User: The target is a 3-keto-disaccharide hydrolase domain-containing protein from Acidobacteriota.

Target sequence: MYKIAIALLLTLPFGFAADEAGFTPLFDGKTLNGWKLVGGHGPGYVVQEGKIVCPADGGGNLFTEKEFGNFAFRFEFKLTPGANNGIGIRAPYEGDAAYQGMEIQILDDGDKVYQGKIRPEQYHGSVYDVIPARTGYRKPVGEWNEEEIVADGRRIKVTLNGVIILDADLSIVKEPQVLAHHPGLARTAGHIGFLGHGSLVEFRNIRVKPLP

Starting nanobody, numbered sequentially along the chain: QVQLVESGGGLVQAGGSLRLSCAASGSDFSSLAMGWYRQAPGKQRELVAAIGHMGDTNYADSVKGRFTISRGNAKNTVYLQMNSLSVEDTAVYYCAAGNVKRPEYLRRTEQVQYWGQGTQVTVSS

Computed backbone of the complex, before any changes:
Amino acid sequence: MYKIAIALLLTLPFGFAADEAGFTPLFDGKTLNGWKLVGGHGPGYVVQEGKIVCPADGGGNLFTEKEFGNFAFRFEFKLTPGANNGIGIRAPYEGDAAYQGMEIQILDDGDKVYQGKIRPEQYHGSVYDVIPARTGYRKPVGEWNEEEIVADGRRIKVTLNGVIILDADLSIVKEPQVLAHHPGLARTAGHIGFLGHGSLVEFRNIRVKPLP
Amino acid sequence: QVQLVESGGGLVQAGGSLRLSCAASGSDFSSLAMGWYRQAPGKQRELVAAIGHMGDTNYADSVKGRFTISRGNAKNTVYLQMNSLSVEDTAVYYCAAGNVKRPEYLRRTEQVQYWGQGTQVTVSS
Repeated sequence: MYKIAIALLLTLPFGFAADEAGFTPLFDGKTLNGWKLVGGHGPGYVVQEGKIVCPADGGGNLFTEKEFGNFAFRFEFKLTPGANNGIGIRAPYEGDAAYQGMEIQILDDGDKVYQGKIRPEQYHGSVYDVIPARTGYRKPVGEWNEEEIVADGRRIKVTLNGVIILDADLSIVKEPQVLAHHPGLARTAGHIGFLGHGSLVEFRNIRVKPLP
Repeated sequence: QVQLVESGGGLVQAGGSLRLSCAASGSDFSSLAMGWYRQAPGKQRELVAAIGHMGDTNYADSVKGRFTISRGNAKNTVYLQMNSLSVEDTAVYYCAAGNVKRPEYLRRTEQVQYWGQGTQVTVSS
């Protein structure tokens, strides 16, 4: 009877092990090994207490050195009031990743500074300037959010705090001006990165699963 | 199409201030990053300040703390407040616009889709 506890001690949290199959950490919790800073200024990005931190007086684009094709990308993030960042996907190092690749918006979009000033495709979780996400699923400022971004062929899926806020086929984008302005929509591979915008934003638990 | 029209240039004594305005007409202004370039005689154009369509800013080191860029959403206008002017600030100032998210990318002139005609700023000693 007392040895039944061994079975409980040998099992990882059932959600952790099952949910993490095939995921590999991209951040070791201590260094930026495997990351490249492009267009950095000030302190760039720093590592603090197991977190990648974009300081308000720093930033730039912090990209994976490795390129990815299809993938599921998981991370946690914490915002300050009005904070702005973004996840570059299928991005080259050079140019504005929102257009030369894609950007999944990271934004405290409920802040007064944005009220009446931004379009639906600029809210948190959107394929920036292309496809709007559902709103209202962020945690309050100062609390951690969990996000997954899946890029699988032409499908982009964003899950925020357990809620699918975007699930779109990029082939629905047909407007010639949009396509001409967003050459990154045609890309099938590139870097994943944090895209600084002069705000303090913290990231942790950063990991990826390549998809076939 | 977008048209950009600058105003507010002129002659000012060193230590003085000027405020430049750039009015945009035509297409949806809110989707563009805006900036101010300047070109002194015999020099290349340089970006001095830029503001993204979400309000974030970028400044050249030479103007940080003296110049402030802002945008007025209701008037489709971008402003450059220039304080503590010196003779080295004498230039033609150009409004610039481009479809970039990060305003510092306007430093790459190939990212500038629209240019104003320029306004002269002359700082006398």

Advisor: All structures and outcomes here are computed predictions, not laboratory measurements.

User: The first candidate is Y105E, in CDR3. The binder's Tyr105 hydrogen-bonds to target Asn61 and rests against Gly95 and Asp96. Is the mutation harmful or helpful to the complex?

Advisor: Very harmful, by prediction. The candidate has no reliable docked arrangement. Glutamate removes the aromatic ring and would put a negative charge near target Asp96, and either change could be responsible.

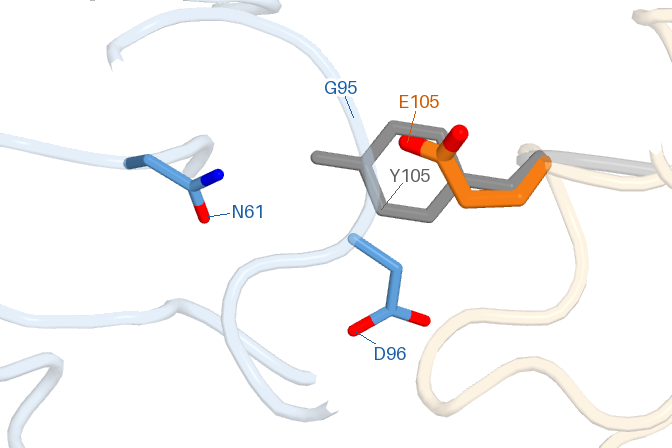
Y105E laid onto the parent's pose, with the old side chain gray, the new one orange, and target Asn61, Gly95 and Asp96 blue. In every panel, a dashed line is a polar contact in that particular model; the description keeps to bonds found in a majority of the models.

User: The binder's Lys101, also in CDR3, forms a salt bridge with target Glu103 and lies against Ala98, Tyr128 and His197. It hydrogen-bonds to Gln105 and, through its backbone, to Asp96. Does K101N disrupt association?

Advisor: Yes, predicted association is severely disrupted, and the nanobody cannot be placed with confidence. Asparagine is neutral and probably too short to reach the lysine's partners.

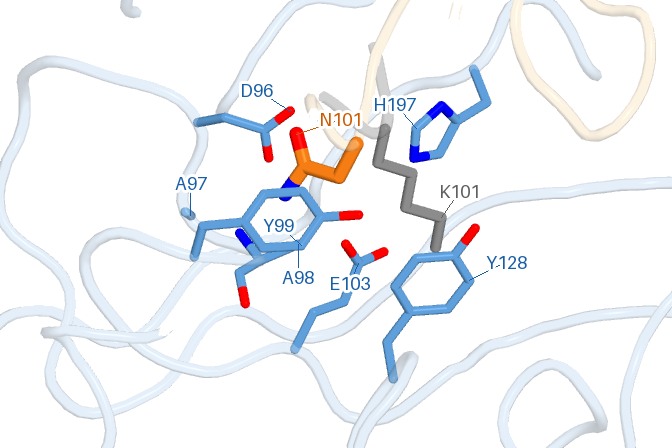
K101N overlaid on the parent's pose, near target Asp96, Glu103, Tyr128 and His197.

User: Might K101M, replacing that same lysine at target Glu103, be expected to bind more poorly?

Advisor: Yes, far poorer binding is expected, again without a dependable binding mode. Methionine is long and flexible like lysine, which suggests that reach is not enough and the charged amino group matters.

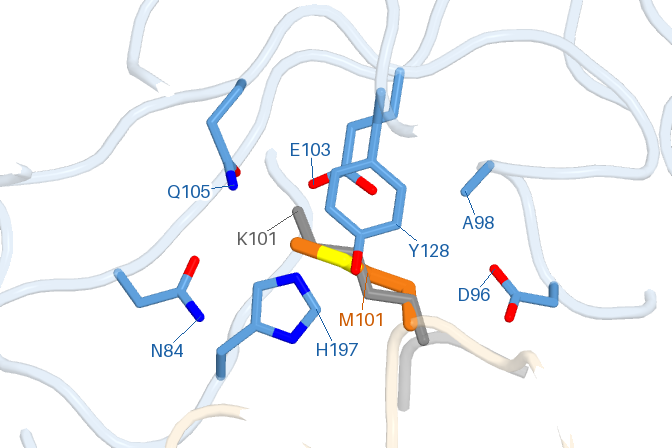
K101M among target Asn84, Glu103, Gln105, Tyr128 and His197.

User: In CDR3, the binder's Arg108 makes a salt bridge to target Glu94. Characterise the binding outcome of R108Y.

Advisor: Predicted binding is essentially unchanged, so the parent sequence keeps arginine. Tyrosine finds no lasting contact with the target, implying that the salt bridge is dispensable.

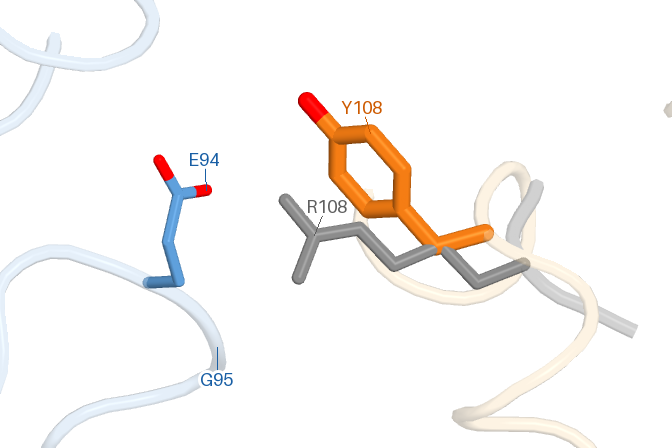
R108Y beside target Glu94 and Gly95.

User: R108G also replaces the arginine that pairs with target Glu94. How does this candidate bind compared with the parent sequence?

Advisor: It is predicted to bind much more weakly, and no trustworthy pose emerges. The missing salt bridge is an unlikely explanation, since tyrosine lost it harmlessly. Glycine gives the backbone extra freedom and may loosen the shape of CDR3.

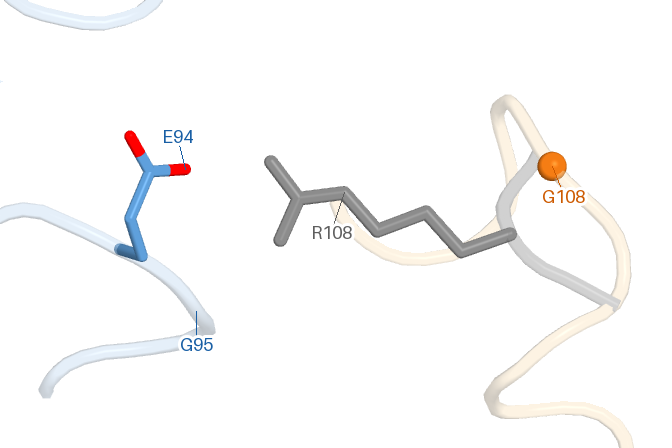
R108G superimposed on the parent's pose, with target Glu94 and Gly95.

User: The binder's Ser31, in CDR1, only grazes target Arg119. Determine whether binding rises after S31R.

Advisor: Yes, predicted binding rises, and S31R enters the parent sequence. Arg31 forms salt bridges with target Glu121 and Asp129 and hydrogen-bonds to the Asp129 backbone. Elsewhere, the binder's Met54 gains contact with target Gln122. Reaching two acidic groups apparently outweighs having the positive charge of target Arg119 nearby.

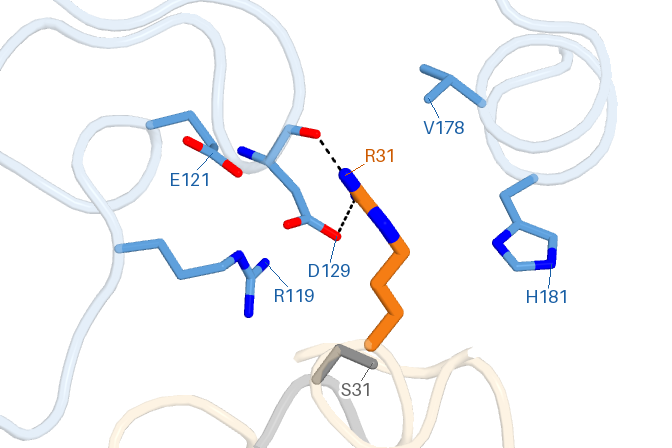
S31R with target Arg119, Glu121, Asp129, Val178 and His181.

User: Ser27 in the binder's CDR1 hydrogen-bonds to target Gln177. Does S27D help or harm the complex?

Advisor: Neither; it is roughly neutral in the prediction and is not carried forward. Aspartate has no persistent partner on the target, so the serine's hydrogen bond seems to contribute little.

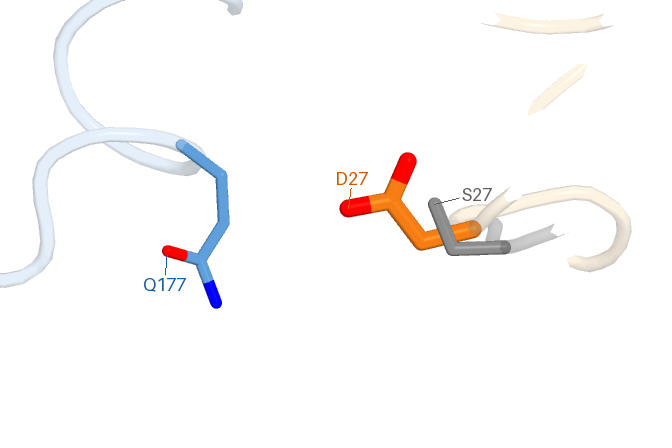
S27D near target Gln177.

User: S27T puts threonine in place of that serine bonded to target Gln177. Does it disrupt association?

Advisor: No, modelled association is about the same, and Ser27 stays. Threonine retains a hydroxyl but holds no consistent contact, another sign that this position lies at the margin of the interface.

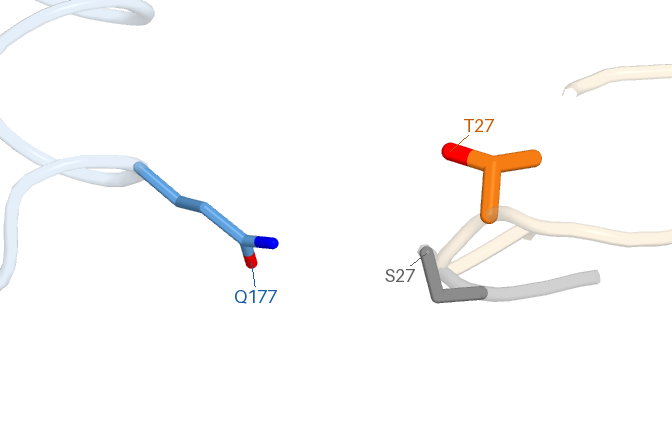
S27T alongside target Gln177.

User: The binder's Asn99, in CDR3, sits against target Tyr99 and His181. Might N99Y bind more poorly?

Advisor: No; it is expected to bind far better, and N99Y joins S31R in the parent sequence. The binder's new tyrosine still lies against both target residues and adds a hydrogen bond to His181. A broad ring with a polar tip probably suits these two aromatic neighbours better than a small amide does. The gain comes even though the binder's Lys101 loses contact with target Ala98.

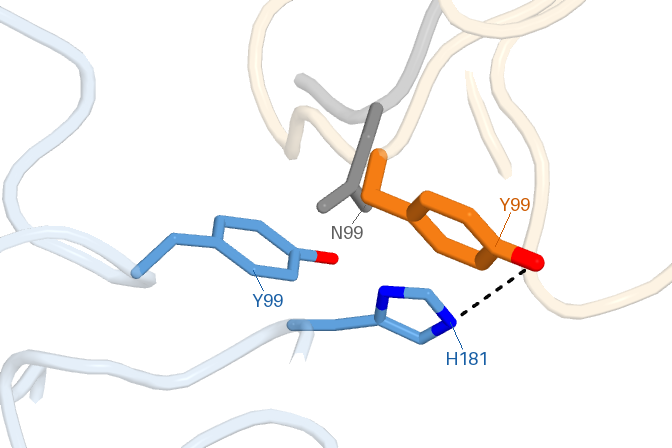
The binder's N99Y mutation with the target's Tyr99 and His181.

User: In this parent sequence, Lys101 still pairs with target Glu103, bonds to Gln105 and Asp96, and touches Tyr128 and His197. Characterise the outcome of K101M here.

Advisor: Predicted binding is greatly impaired, with no convincing placement on the target. The gains at binder positions 31 and 99 do not appear to compensate for losing the lysine's charge and side-chain hydrogen bonding.

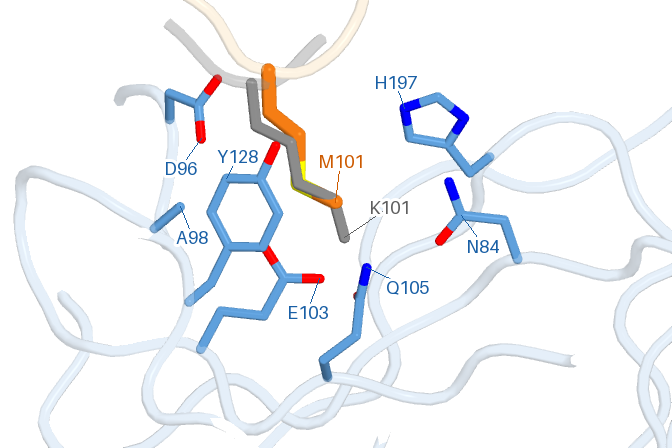
K101M with target Asp96, Glu103, Gln105, Tyr128 and His197.

User: The binder's His53, in CDR2, leans on target Tyr128 and hydrogen-bonds to it. Describe how H53Y binds compared with the parent sequence.

Advisor: It is predicted to bind more weakly and is set aside. Tyrosine loses the interactions with target Tyr128 and merely brushes Lys117 and Gln122. The larger ring may be unable to place its polar group where histidine did.

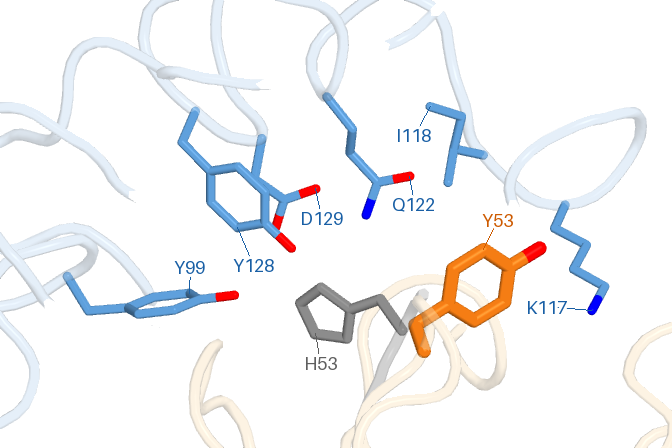
H53Y among target Lys117, Ile118, Gln122 and Tyr128.

User: K101W puts tryptophan in place of the binder lysine that engages target Glu103 and Gln105. Does binding rise?

Advisor: No, predicted binding falls steeply, leaving the pose uncertain. Bulk may add to the problem, but asparagine, methionine and tryptophan all lack the positive charge, which is the simplest shared explanation.

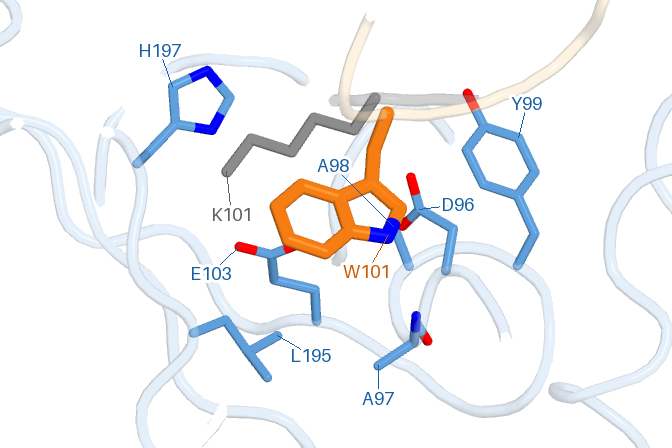
K101W laid onto the parent's pose, near target Asp96, Glu103, Leu195 and His197.

User: H53D replaces the binder histidine that touches and bonds to target Tyr128. Is it harmful or helpful?

Advisor: Helpful, according to the prediction, so the parent sequence now carries S31R, H53D and N99Y. Asp53 keeps a hydrogen bond to target Tyr128, makes another to Gln122 and forms a salt bridge with Arg119. These seem to outweigh the nearby negative charge of target Asp129 and the loss of a hydrogen bond from the binder's Tyr105 to the backbone of target Gly95. Together with the tyrosine result, this suggests a site suited to a compact polar side chain.

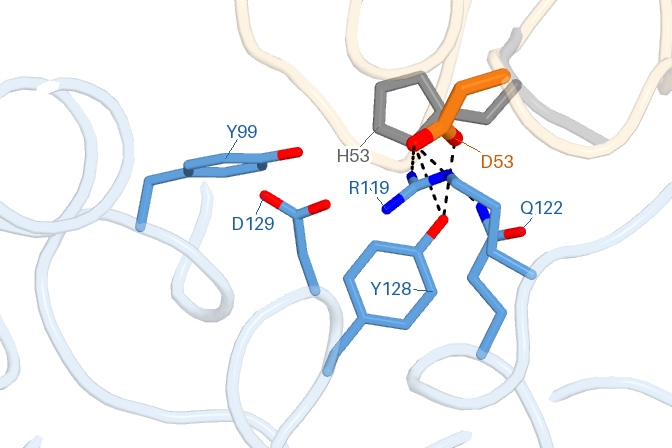
H53D with target Arg119, Gln122, Tyr128 and Asp129.

User: Val100 in the binder's CDR3 rests on target Asp96. Does V100F disrupt association?

Advisor: No, predicted association is largely unaffected, and valine is retained. Phenylalanine rests on the same residue. Elsewhere, the binder's Arg31 settles against target Asp129, its Arg102 forms a salt bridge with target Asp96, and its Tyr105 regains the bond to target Gly95. The contacts do not explain why these additions bring no clear gain.

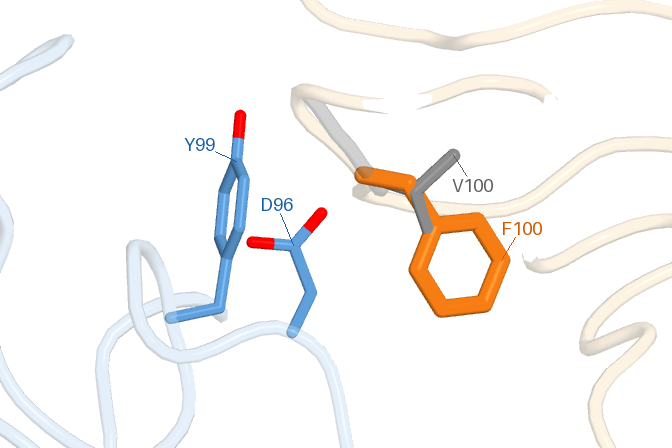
V100F beside target Asp96 and Tyr99.

User: In the current parent sequence, Arg108 only skims target Gly95. Might R108K bind more poorly?

Advisor: No; similar binding is expected, and the mutation is not kept. Lysine makes no sustained contact with the target. Since arginine, tyrosine and lysine are tolerated and glycine is not, this position may matter mainly for the loop's shape.

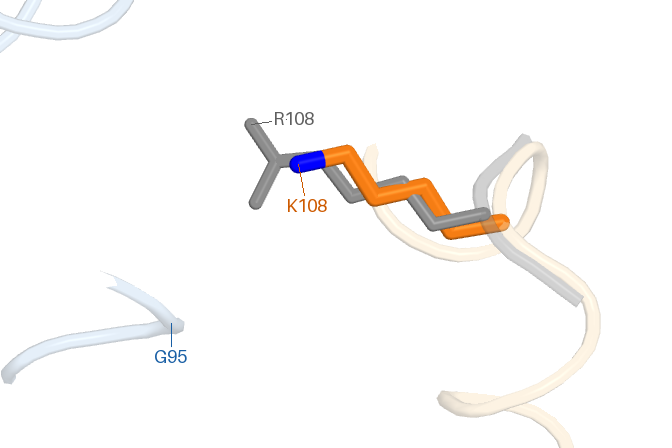
R108K near target Gly95.

User: The binder's Asp56, in CDR2, touches target His197 and hydrogen-bonds to it. Characterise the outcome of D56K.

Advisor: Computed binding is roughly unchanged, so Asp56 remains. Lysine still lies against target His197 but loses the hydrogen bond. Meanwhile, the backbone of the binder's Lys101 gains a bond to that histidine, and the binder's Arg102 pairs with target Asp96. These changes may offset one another, or charge at position 56 may simply matter little.

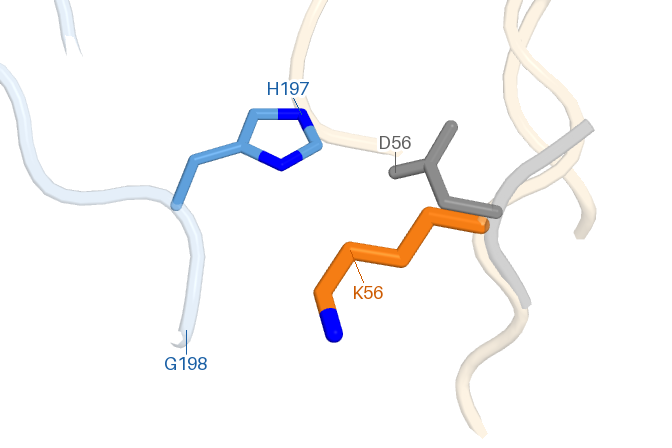
D56K with target His197 and Gly198.

User: The binder's Tyr99 lies against target Tyr99 and His181 and hydrogen-bonds to the histidine. How does Y99L bind compared with the parent sequence?

Advisor: It is predicted to bind far more weakly, so tyrosine stays. Leucine touches both target residues but, like the original asparagine, makes no hydrogen bond to His181. Nonpolar contact alone appears insufficient, although these candidates do not separate the value of tyrosine's ring from that of its hydroxyl.

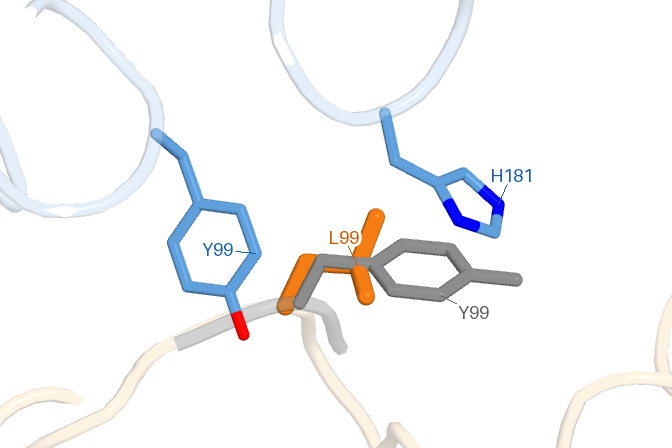
The binder's Y99L mutation beside the target's Tyr99 and His181.

User: Which design is best overall?

Advisor: The one carrying S31R, H53D and N99Y. It is predicted to bind far better than the starting nanobody, and its interface is modelled with confidence.

Final sequence: QVQLVESGGGLVQAGGSLRLSCAASGSDFSRLAMGWYRQAPGKQRELVAAIGDMGDTNYADSVKGRFTISRGNAKNTVYLQMNSLSVEDTAVYYCAAGYVKRPEYLRRTEQVQYWGQGTQVTVSS

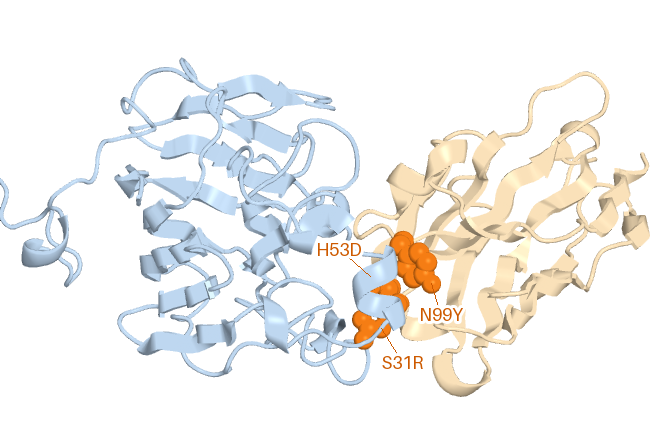
The whole final complex, with the target pale blue, the binder pale orange and the side chains changed by S31R, H53D and N99Y as orange spheres.

User: What does this target want from a binder?

Advisor: The predictions favor a CDR3 anchored by lysine at position 101. In the final complex, it pairs with target Glu103 and hydrogen-bonds to Asn84, Gln105 and the backbone of Asn85. They also favor two binder tyrosines that combine packing with hydrogen bonding: position 99 against target Tyr99 and His181, and position 105 at target Asn61, Gly95 and Asp96.

In the other loops, they favor charges matched to local partners: arginine at binder position 31 for target Glu121 and Asp129, and aspartate at 53 for target Arg119, with hydrogen bonds to Gln122 and Tyr128. The binder's Met54 covers a largely nonpolar patch of target Leu107, Tyr114, Ile118 and Tyr128, while its Arg102 engages target Glu103 and the stretch from Leu195 to His197. Neither is varied here, so their importance is inferred from contacts alone.

The mutations tried at binder positions 27, 56 and 100 make little predicted difference, and 108 accepts tyrosine or lysine. The changes to avoid are uncharged replacements at 101, glutamate at 105, leucine or a return to asparagine at 99, tyrosine at 53 and glycine at 108.